# Mutations in a nanobody designed against a Hirschia response regulator

The target was a response regulator receiver protein from Hirschia.

Target sequence: MRVTNLNAVDVLIYSRHKNLVHLEKTALHSFGVKRIESVGELQNLKEAVRHNYRDIIIINHAPGLPIAPLVEAVRSETHASNPYGAVLLMTATPSQRVVREAVQAGVDGVMALPFTGNDLWRQIVNLVNQNRAFVRTENYFGPCRRRLQNIKYNGAERRDDAA

Starting nanobody sequence: QVQLVESGGGSVQPGESLRLSCQASGRTFSSLIMAWYRQAPGKQRELVARIASDGLTDYGDSAWGRFTISRDNTRNTVYLQMTSLNVEDTAVYYCNGLNFTIGRRLEINNYWGRGTQVTVSS

This is the structural model for those sequences.
């Protein structure tokens, strides 16, 4: 049986849609998450990850939204307070292309809408409680992607691939 | 429709243990996130422990290390094993069942029992 304390977890939501943010905040509050902030533009995301140590970043996917710049902002070792923050992508359209784009950008997980409270809780707790292996190359810093799992690196505690 | 009935409350001395039970009626127990909350006189209701349908748990600060939540989906029952009780644990303890789905909208079902009194006194 696993034991967690979610009231200390800091969650940042990136979303262009306020209705989904409200639903997500309500759900997270029902689990006891007390520290939740949301932003809707890339520059505000950059400031939000600089000002606070974020444990989880939720990105609400929308058609035409490029995922890589958002994840790069979270992974910025020179700007972000926690470049190891867990990145969770929420999408109503979990096509193979969207999932591949998300994995290549370095998200830790993808959740398809609709999802249940049990699904969300399980994902959050897994992201918080598990060490995640990180990889650094000239063009990438983030969790180990399957095609990069043979690369050695420094700096972060390891875990198995998240995705 | 779900009904939740708590049992196992009572009076005990500091340092003793107590086990609470919550029996659920209805077909949806296995889909619920089950929890125990408590409310002491003059205080707000606070989370004690929570357990997902697959057994994953979360504990409030006051319960950490002393209380254990568990569930038996075949008996539609959730338990709270309380150990090392002290006077600050005196409260009404409530069973809670929660189910939600997030999609185009949030659908929430939130069920509460009537509560069972736990009193810890010398």
């Amino acid at each position: 049986m696993r034991v967690t304390n979610l009231n200390a977890v800091d969650v940042l939501i990136y979303s262009r849609h306020k209705n989904l943010v409200h639903l997500e905040k309500t759900a997270l509050h029902s689990f006891g998450v007390k520290r939740i902030e949301s932003v809707g533009e890339l520059q505000n995301l950059k400031e939000a990850v600089r000002h606070n140590y974020r444990d989880i970043i939720i990105i609400n996917h929308a058609p035409g939204l490029p995922i890589a710049p958002l994840v790069e902002a979270v992974r910025s070792e020179t700007h972000a307070s926690n470049p190891y923050g867990a990145v969770l992508l929420m999408t109503a359209t979990p096509s193979q292309r969207v999932v591949r784009e998300a994995v290549q950008a370095g998200v830790d997980g993808v959740m398809a809408l609709p999802f249940t409270g049990n699904d969300l809780w399980r994902q959050i707790v897994n992201l918080v409680n598990q060490n995640r292996a990180f990889v650094r190359t000239e063009n990438y810093f983030g969790p180990c992607r399957r095609r990069l799992q043979n690369i050695k690196y420094n700096g972060a505690e390891r875990r198995d691939d998240a995705a | 429709q779900v009904q939740l009935v708590e049992s196992g409350g009572g009076s005990v001395q500091p340092g003793e243990s107590l086990r609470l039970s919550c029996q659920a009626s209805g077909r949806t127990f296995s889909s619920l996130i089950m929890a125990w909350y408590r409310q002491a006189p003059g205080k707000q209701r606070e989370l004690v422990a929570r357990i997902a349908s697959d057994g994953l748990t979360d504990y409030g600060d006051s319960a950490w290390g002393r209380f254990t939540i568990s569930r038996d989906n075949t008996r539609n029952t959730v338990y709270l094993q309380m150990t090392s009780l002290n006077v600050e644990d005196t409260a009404v303890y409530y069973c809670n069942g929660l189910n939600f789905t997030i999609g185009r909208r949030l659908e929430i079902n939130n069920y509460w029992g009537r509560g069972t009194q736990v009193t810890v006194s010398s």

All structures and binding effects described here were predicted by computation, and none was measured.

## Step 1: F100Y and I102L

Two CDR3 residues of the starting design, the initial baseline, were mutated. F100 had packed against target A27, F31, T116 and G117, and I102 against target A27 and F115. Their backbones had hydrogen-bonded to G117 and F115, respectively.

The variant ranked lower and could not be placed reliably on the target. An added hydroxyl or shifted branch may have disturbed this close fit.

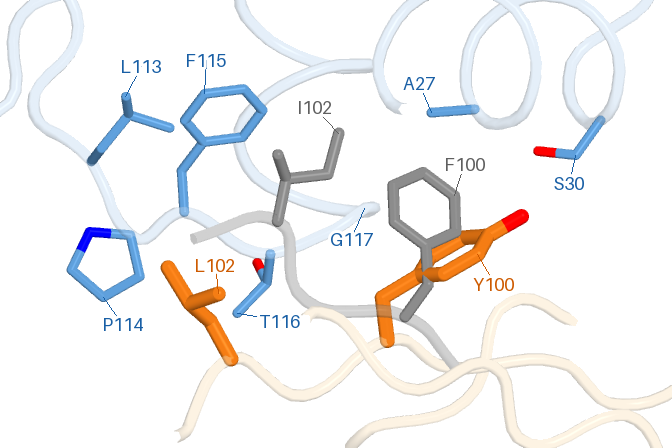
F100Y and I102L overlaid on the baseline pose near target A27, F115 and G117, with old side chains gray, new ones orange and target residues blue. Each close-up shows one of several predicted models, with close polar atoms joined by dashes; the text follows the consensus of the predictions, so the two can differ.

## Step 2: G55S and F100L

G55 in CDR2 had made no consistent target contact, whereas the F100 ring had rested against target A27 and F31.

This pair underperformed in silico, and its binding mode was uncertain. Leucine may have filled the ring's space poorly, or serine may have restricted the CDR2 turn.

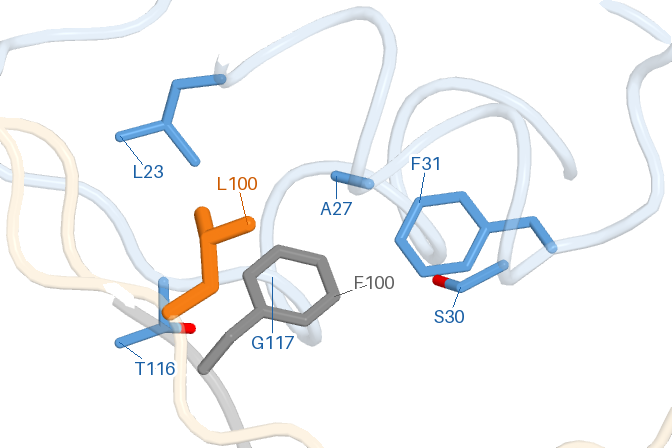
F100L beside target A27, F31, T116 and G117.

## Step 3: L56V and G103L

L56 in CDR2 had lain against target R2, W121, R122 and V125. G103 in CDR3 had only grazed target L23, L113 and P114.

The mutations were predicted to destabilize the complex. No dependable pose emerged, so the contacts could not explain the loss.

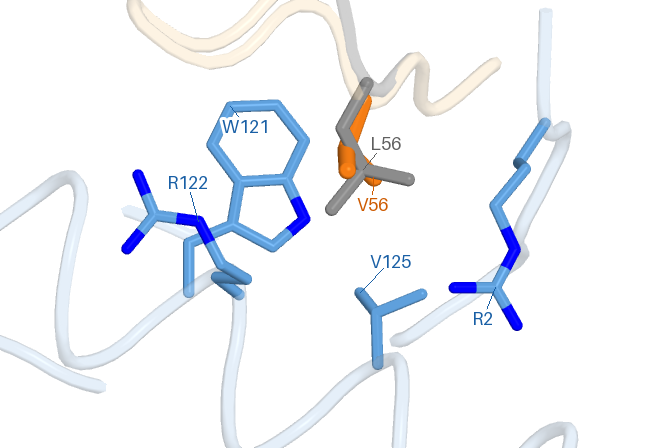
L56V overlaid on the baseline pose near target R2, W121, R122 and V125.

## Step 4: R50S and G55S

R50 in CDR2 had hydrogen-bonded to the backbone of target S30 and F31 while contacting F31 and W121. Binder G55 had no steady partner.

The double serine variant ranked below the baseline, with no well-defined orientation. Serine probably lacked arginine's reach, although G55S could also have contributed.

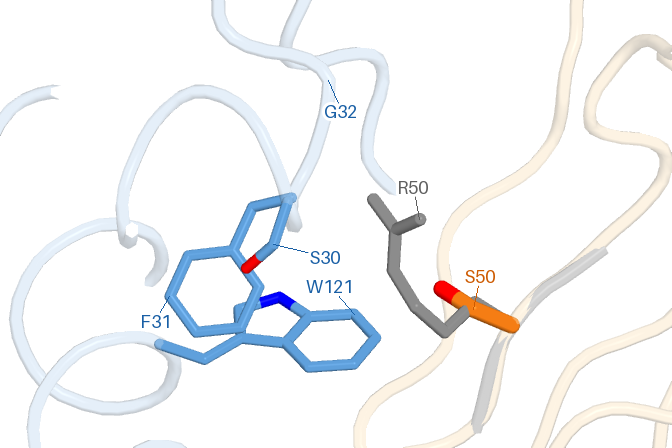
R50S overlaid on the baseline pose near target S30, F31 and W121.

## Step 5: I33M and L98K

I33 in CDR1 had contacted target F31, G117, N118 and W121, and L98 in CDR3 had brushed target S30.

In silico, the variant underperformed, and its placement was unreliable. A flexible methionine and a charged lysine may have been poor matches for the nonpolar surface around target F31.

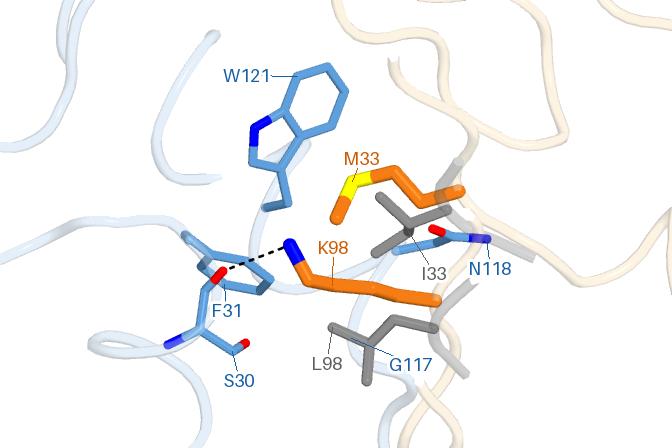
I33M and L98K beside target S30, F31, N118 and W121.

## Step 6: L56W and G103F

Aromatic residues replaced binder L56, which had touched target R2, W121, R122 and V125, and binder G103, which had skimmed target L23, L113 and P114.

A less stable complex was predicted, without a trustworthy geometry. Crowding by either ring was one possible cause.

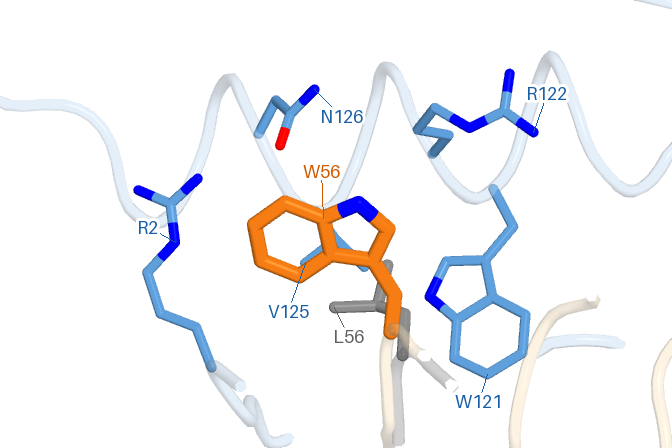
L56W beside target R2, W121, R122 and V125.

## Step 7: D58S and T101A

D58 in CDR2 had leaned on target W121. T101 in CDR3 had made marginal contact with target P114, F115 and T116.

Shortening both side chains gave a design that ranked lower. The modelled complex was too uncertain to show why.

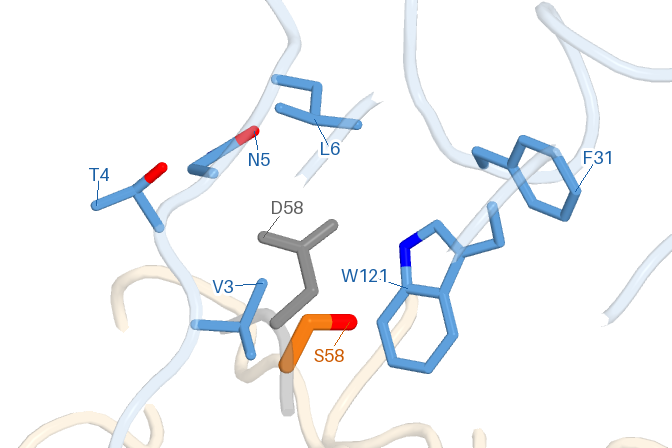
D58S beside target T4, L6 and W121.

## Step 8: I33Y and R50M

Binder I33 and R50 had both packed against target F31 and W121, and R50 had also hydrogen-bonded to the target backbone.

Together, the mutations were predicted to destabilize the complex, and no clear binding mode was found. Methionine could not supply arginine's hydrogen bonds, and tyrosine may have been too bulky.

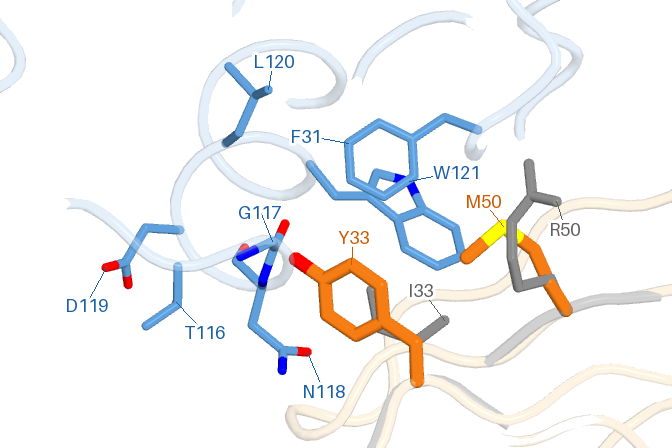
I33Y and R50M overlaid on the baseline pose near target F31, N118 and W121.

## Step 9: Y59F and I102M

Y59 in CDR2 had contacted target V3 and shared a backbone hydrogen bond with T4. Binder I102 had sat against target A27 and F115.

The variant ranked about level with the baseline and was not kept. F59 still touched V3, but its bond to T4 was lost, as was one from binder T57 to target R2. M102 retained the backbone bond to F115 and reached target L20, L23, E24 and L113. Broader packing may have offset the lost bonds, or both changes may have mattered little.

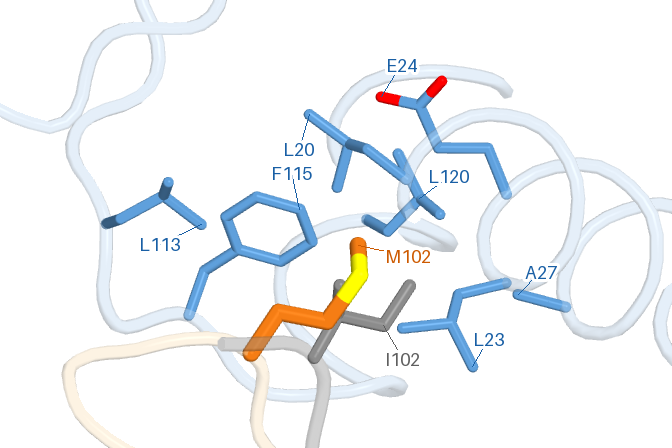
I102M beside target L20, L23, E24, L113 and F115.

## Step 10: S53T and Y59D

S53 in CDR2 had hydrogen-bonded to target N118 through both backbone and side chain. Binder Y59 had lain along target V3 and T4.

This combination underperformed in silico and yielded no credible pose. Aspartate may have sacrificed the V3 packing that tyrosine and phenylalanine both provided, but its effect was not separated from that of S53T.

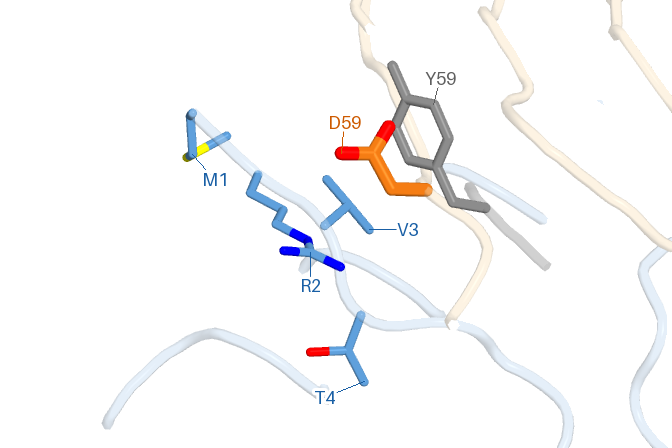
Y59D beside target M1, R2, V3 and T4.

## Step 11: D58L and R104A

Binder D58 had placed an acidic side chain against target W121, while R104 in CDR3 had scarcely reached target L23.

The variant ranked far higher and replaced the starting design as the baseline. L58 still contacted W121, and A104 remained peripheral. Binder L98 gained packing with target S30 and F31, and binder F100 with target L120. Binder I33 and A52 lost contact with W121, and binder T57 lost a hydrogen bond to target R2. Leucine probably suited the tryptophan ring better than a carboxylate, which is costly to shield from water, though R104A may have shared the credit.

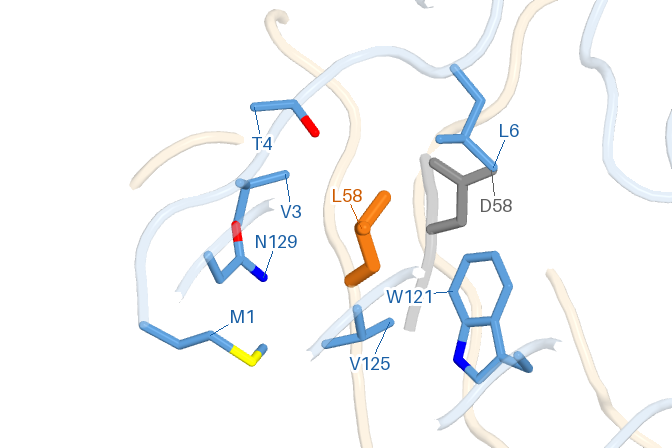
D58L beside target V3, L6, W121 and V125.

## Step 12: L56Q and A104N

In the new baseline, binder L56 had rested on target R122 and V125, and binder A104 had lightly touched target L23.

The two amides were predicted to destabilize the complex. Q56 kept both contacts and added a hydrogen bond to target N126, N104 grazed target N19 and L23, and binder I102 lost target L20. The new bond apparently did not compensate for reduced nonpolar contact.

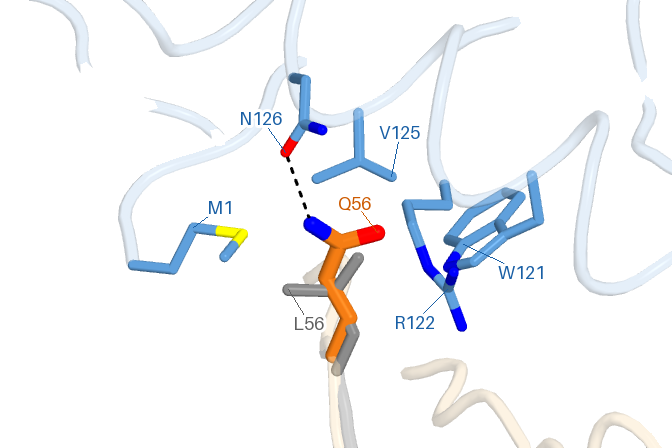
L56Q beside target R122, V125 and N126.

## Step 13: S31D and L56T

S31 in CDR1 had hydrogen-bonded through its backbone to target N118. Binder L56 had contacted target R122 and V125.

This pair outperformed the baseline in silico, and both mutations were carried forward. D31 preserved the N118 bond. T56 packed against target W121 and V125 and formed a backbone hydrogen bond to W121. Binder A52 regained W121, while binder R50 lost its bond and packing with target F31. Threonine may have let CDR2 settle closer to W121, but the similarly sized valine had ranked lower in another background, and S31D could also have been responsible.

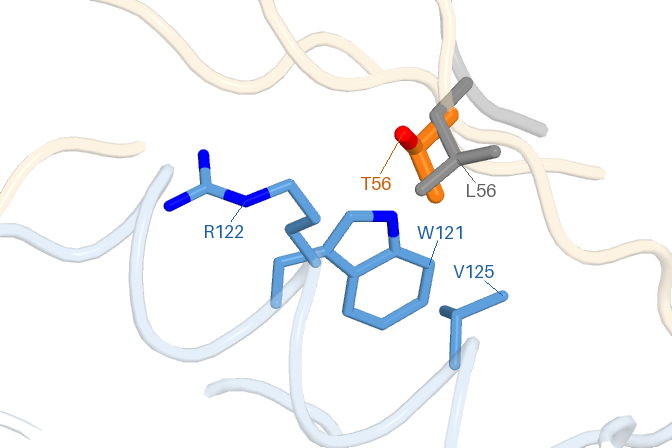
L56T beside target W121, R122 and V125.

## Step 14: L58T and I108T

By this point, binder L58 had nestled among target T4, L6 and W121. I108 in CDR3 had only a glancing contact with target S30.

The design ranked far lower and lacked a reliable pose. Since I108 was peripheral, a smaller, more polar residue at position 58 was the likelier cause.

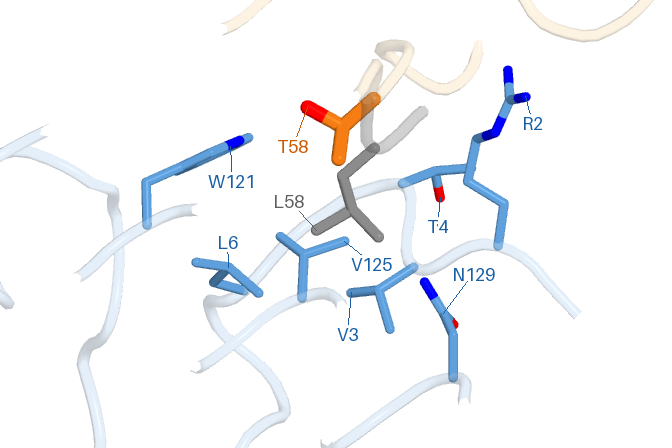
L58T beside target T4, L6 and W121.

## Step 15: S53N and G103L

Binder S53 had engaged target N118 through backbone and hydroxyl, and binder G103 had loosely bordered target L20, L23, L113 and P114.

The mutations were predicted to destabilize the complex severely. N53 kept the backbone bond, packed against N118 and hydrogen-bonded to target R122, while L103 met P114. Binder D54 and T56 gained packing with R122, and binder L106 with target A27, but T56 lost target W121 and binder L58 lost target T4. The contacts did not readily explain so large a decline, although either larger residue may have strained its loop.

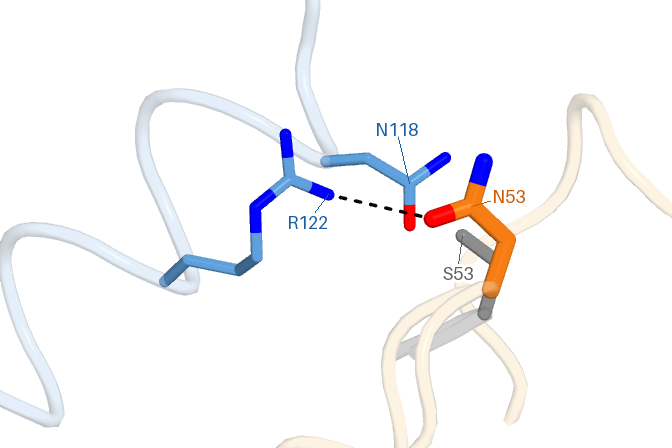
S53N beside target N118 and R122.

## Step 16: S53G and L58A

Two CDR2 side chains were trimmed: S53, which had bonded to target N118, and L58, which had contacted target T4, L6 and W121.

The variant underperformed by a wide margin in silico. G53 retained only the backbone bond to N118, and A58 reached only W121. Lost packing at position 58 was a plausible cause, consistent with the L58T variant.

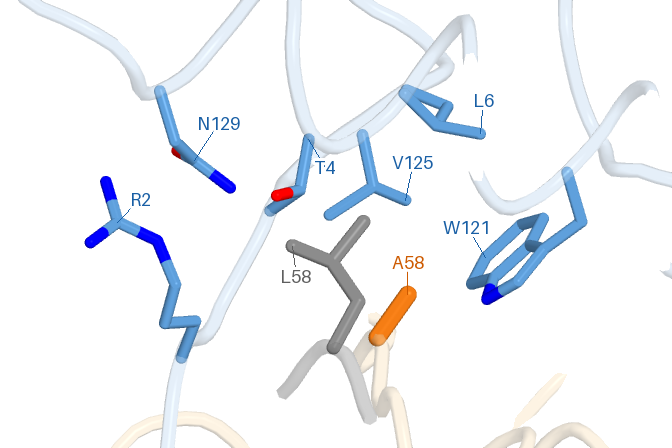
L58A beside target T4, L6 and W121.

## Step 17: L98F and I102L

In CDR3, L98 had packed against target S30 and F31, and I102 against target L23, E24 and F115, with a backbone bond to F115.

The resulting design ranked far below the baseline. Both positions nevertheless kept their partners. Binder R50 recovered its bond to target F31 and binder L106 gained target A27, while binder T56 lost its bond to target W121. These small shifts left the size of the drop unexplained, though side-chain shape may have mattered.

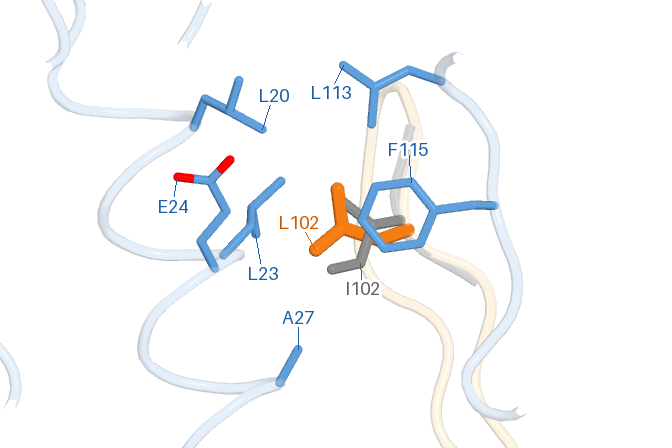
I102L beside target L23, E24 and F115.

## Step 18: L32V and S53G

L32 in CDR1 had made only slight contact with target N118, to which binder S53 had hydrogen-bonded through backbone and side chain.

The pair was predicted to stabilize the complex and was retained. V32 remained marginal, G53 kept the backbone bond, and binder S30 gained its own backbone bond to N118. The smaller residues may have let the loops adjust around N118. The serine hydroxyl was dispensable here, which further implicated L58A in step 16.

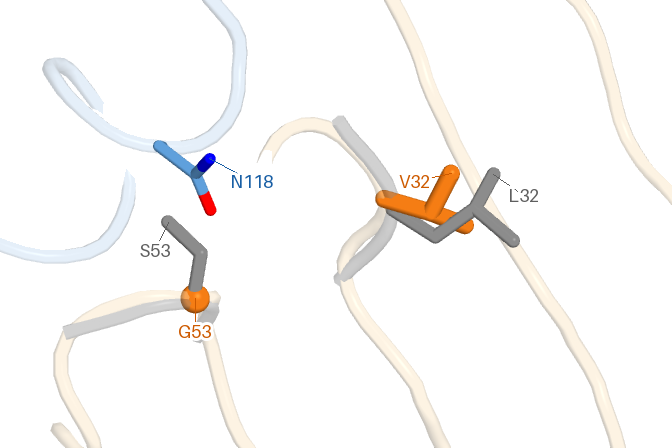
S53G and L32V beside target N118.

## The design with S31D, L32V, S53G, L56T, D58L and R104A

The best design combined the mutations of steps 11, 13 and 18. It ranked far higher than the starting nanobody, and its interface was predicted with confidence.

Final nanobody sequence: QVQLVESGGGSVQPGESLRLSCQASGRTFSDVIMAWYRQAPGKQRELVARIAGDGTTLYGDSAWGRFTISRDNTRNTVYLQMTSLNVEDTAVYYCNGLNFTIGARLEINNYWGRGTQVTVSS

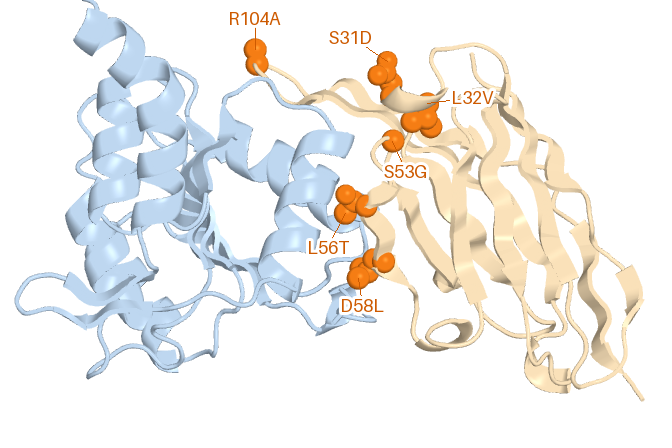
The whole final complex, with the target pale blue, the binder pale orange and side chains that differ from the start as orange spheres.

The predictions favored nonpolar packing around target F31 and W121, supported by backbone hydrogen bonds. Because mutations came in pairs, preferences at single positions remained inferences. The clearest was leucine at binder position 58, which in the final model spanned target V3, L6 and W121. Designs with aspartate, serine, threonine or alanine there ranked lower.

On the neighboring surface, the favored binder kept I33 and L98 against target F31, and the F100 ring against target A27, F31 and L120. Binder I102 lay on target L23, A27 and F115, where methionine also appeared tolerable. The backbones of F100 and I102 bonded to target G117 and F115.

In CDR2, the predictions favored glycine or serine at position 53, with a backbone bond to target N118, and a compact threonine at 56 against target W121 and V125. The long R50 side chain stayed on W121, and the acidic D54, never mutated, formed a salt bridge with target R122.

The predictions disfavored pairs that placed small or polar residues at binder position 58, replaced I33, R50, L98 or F100, put leucine at 102, or added bulk at 53, 55 or 103. Extra contacts alone did not ensure a higher rank.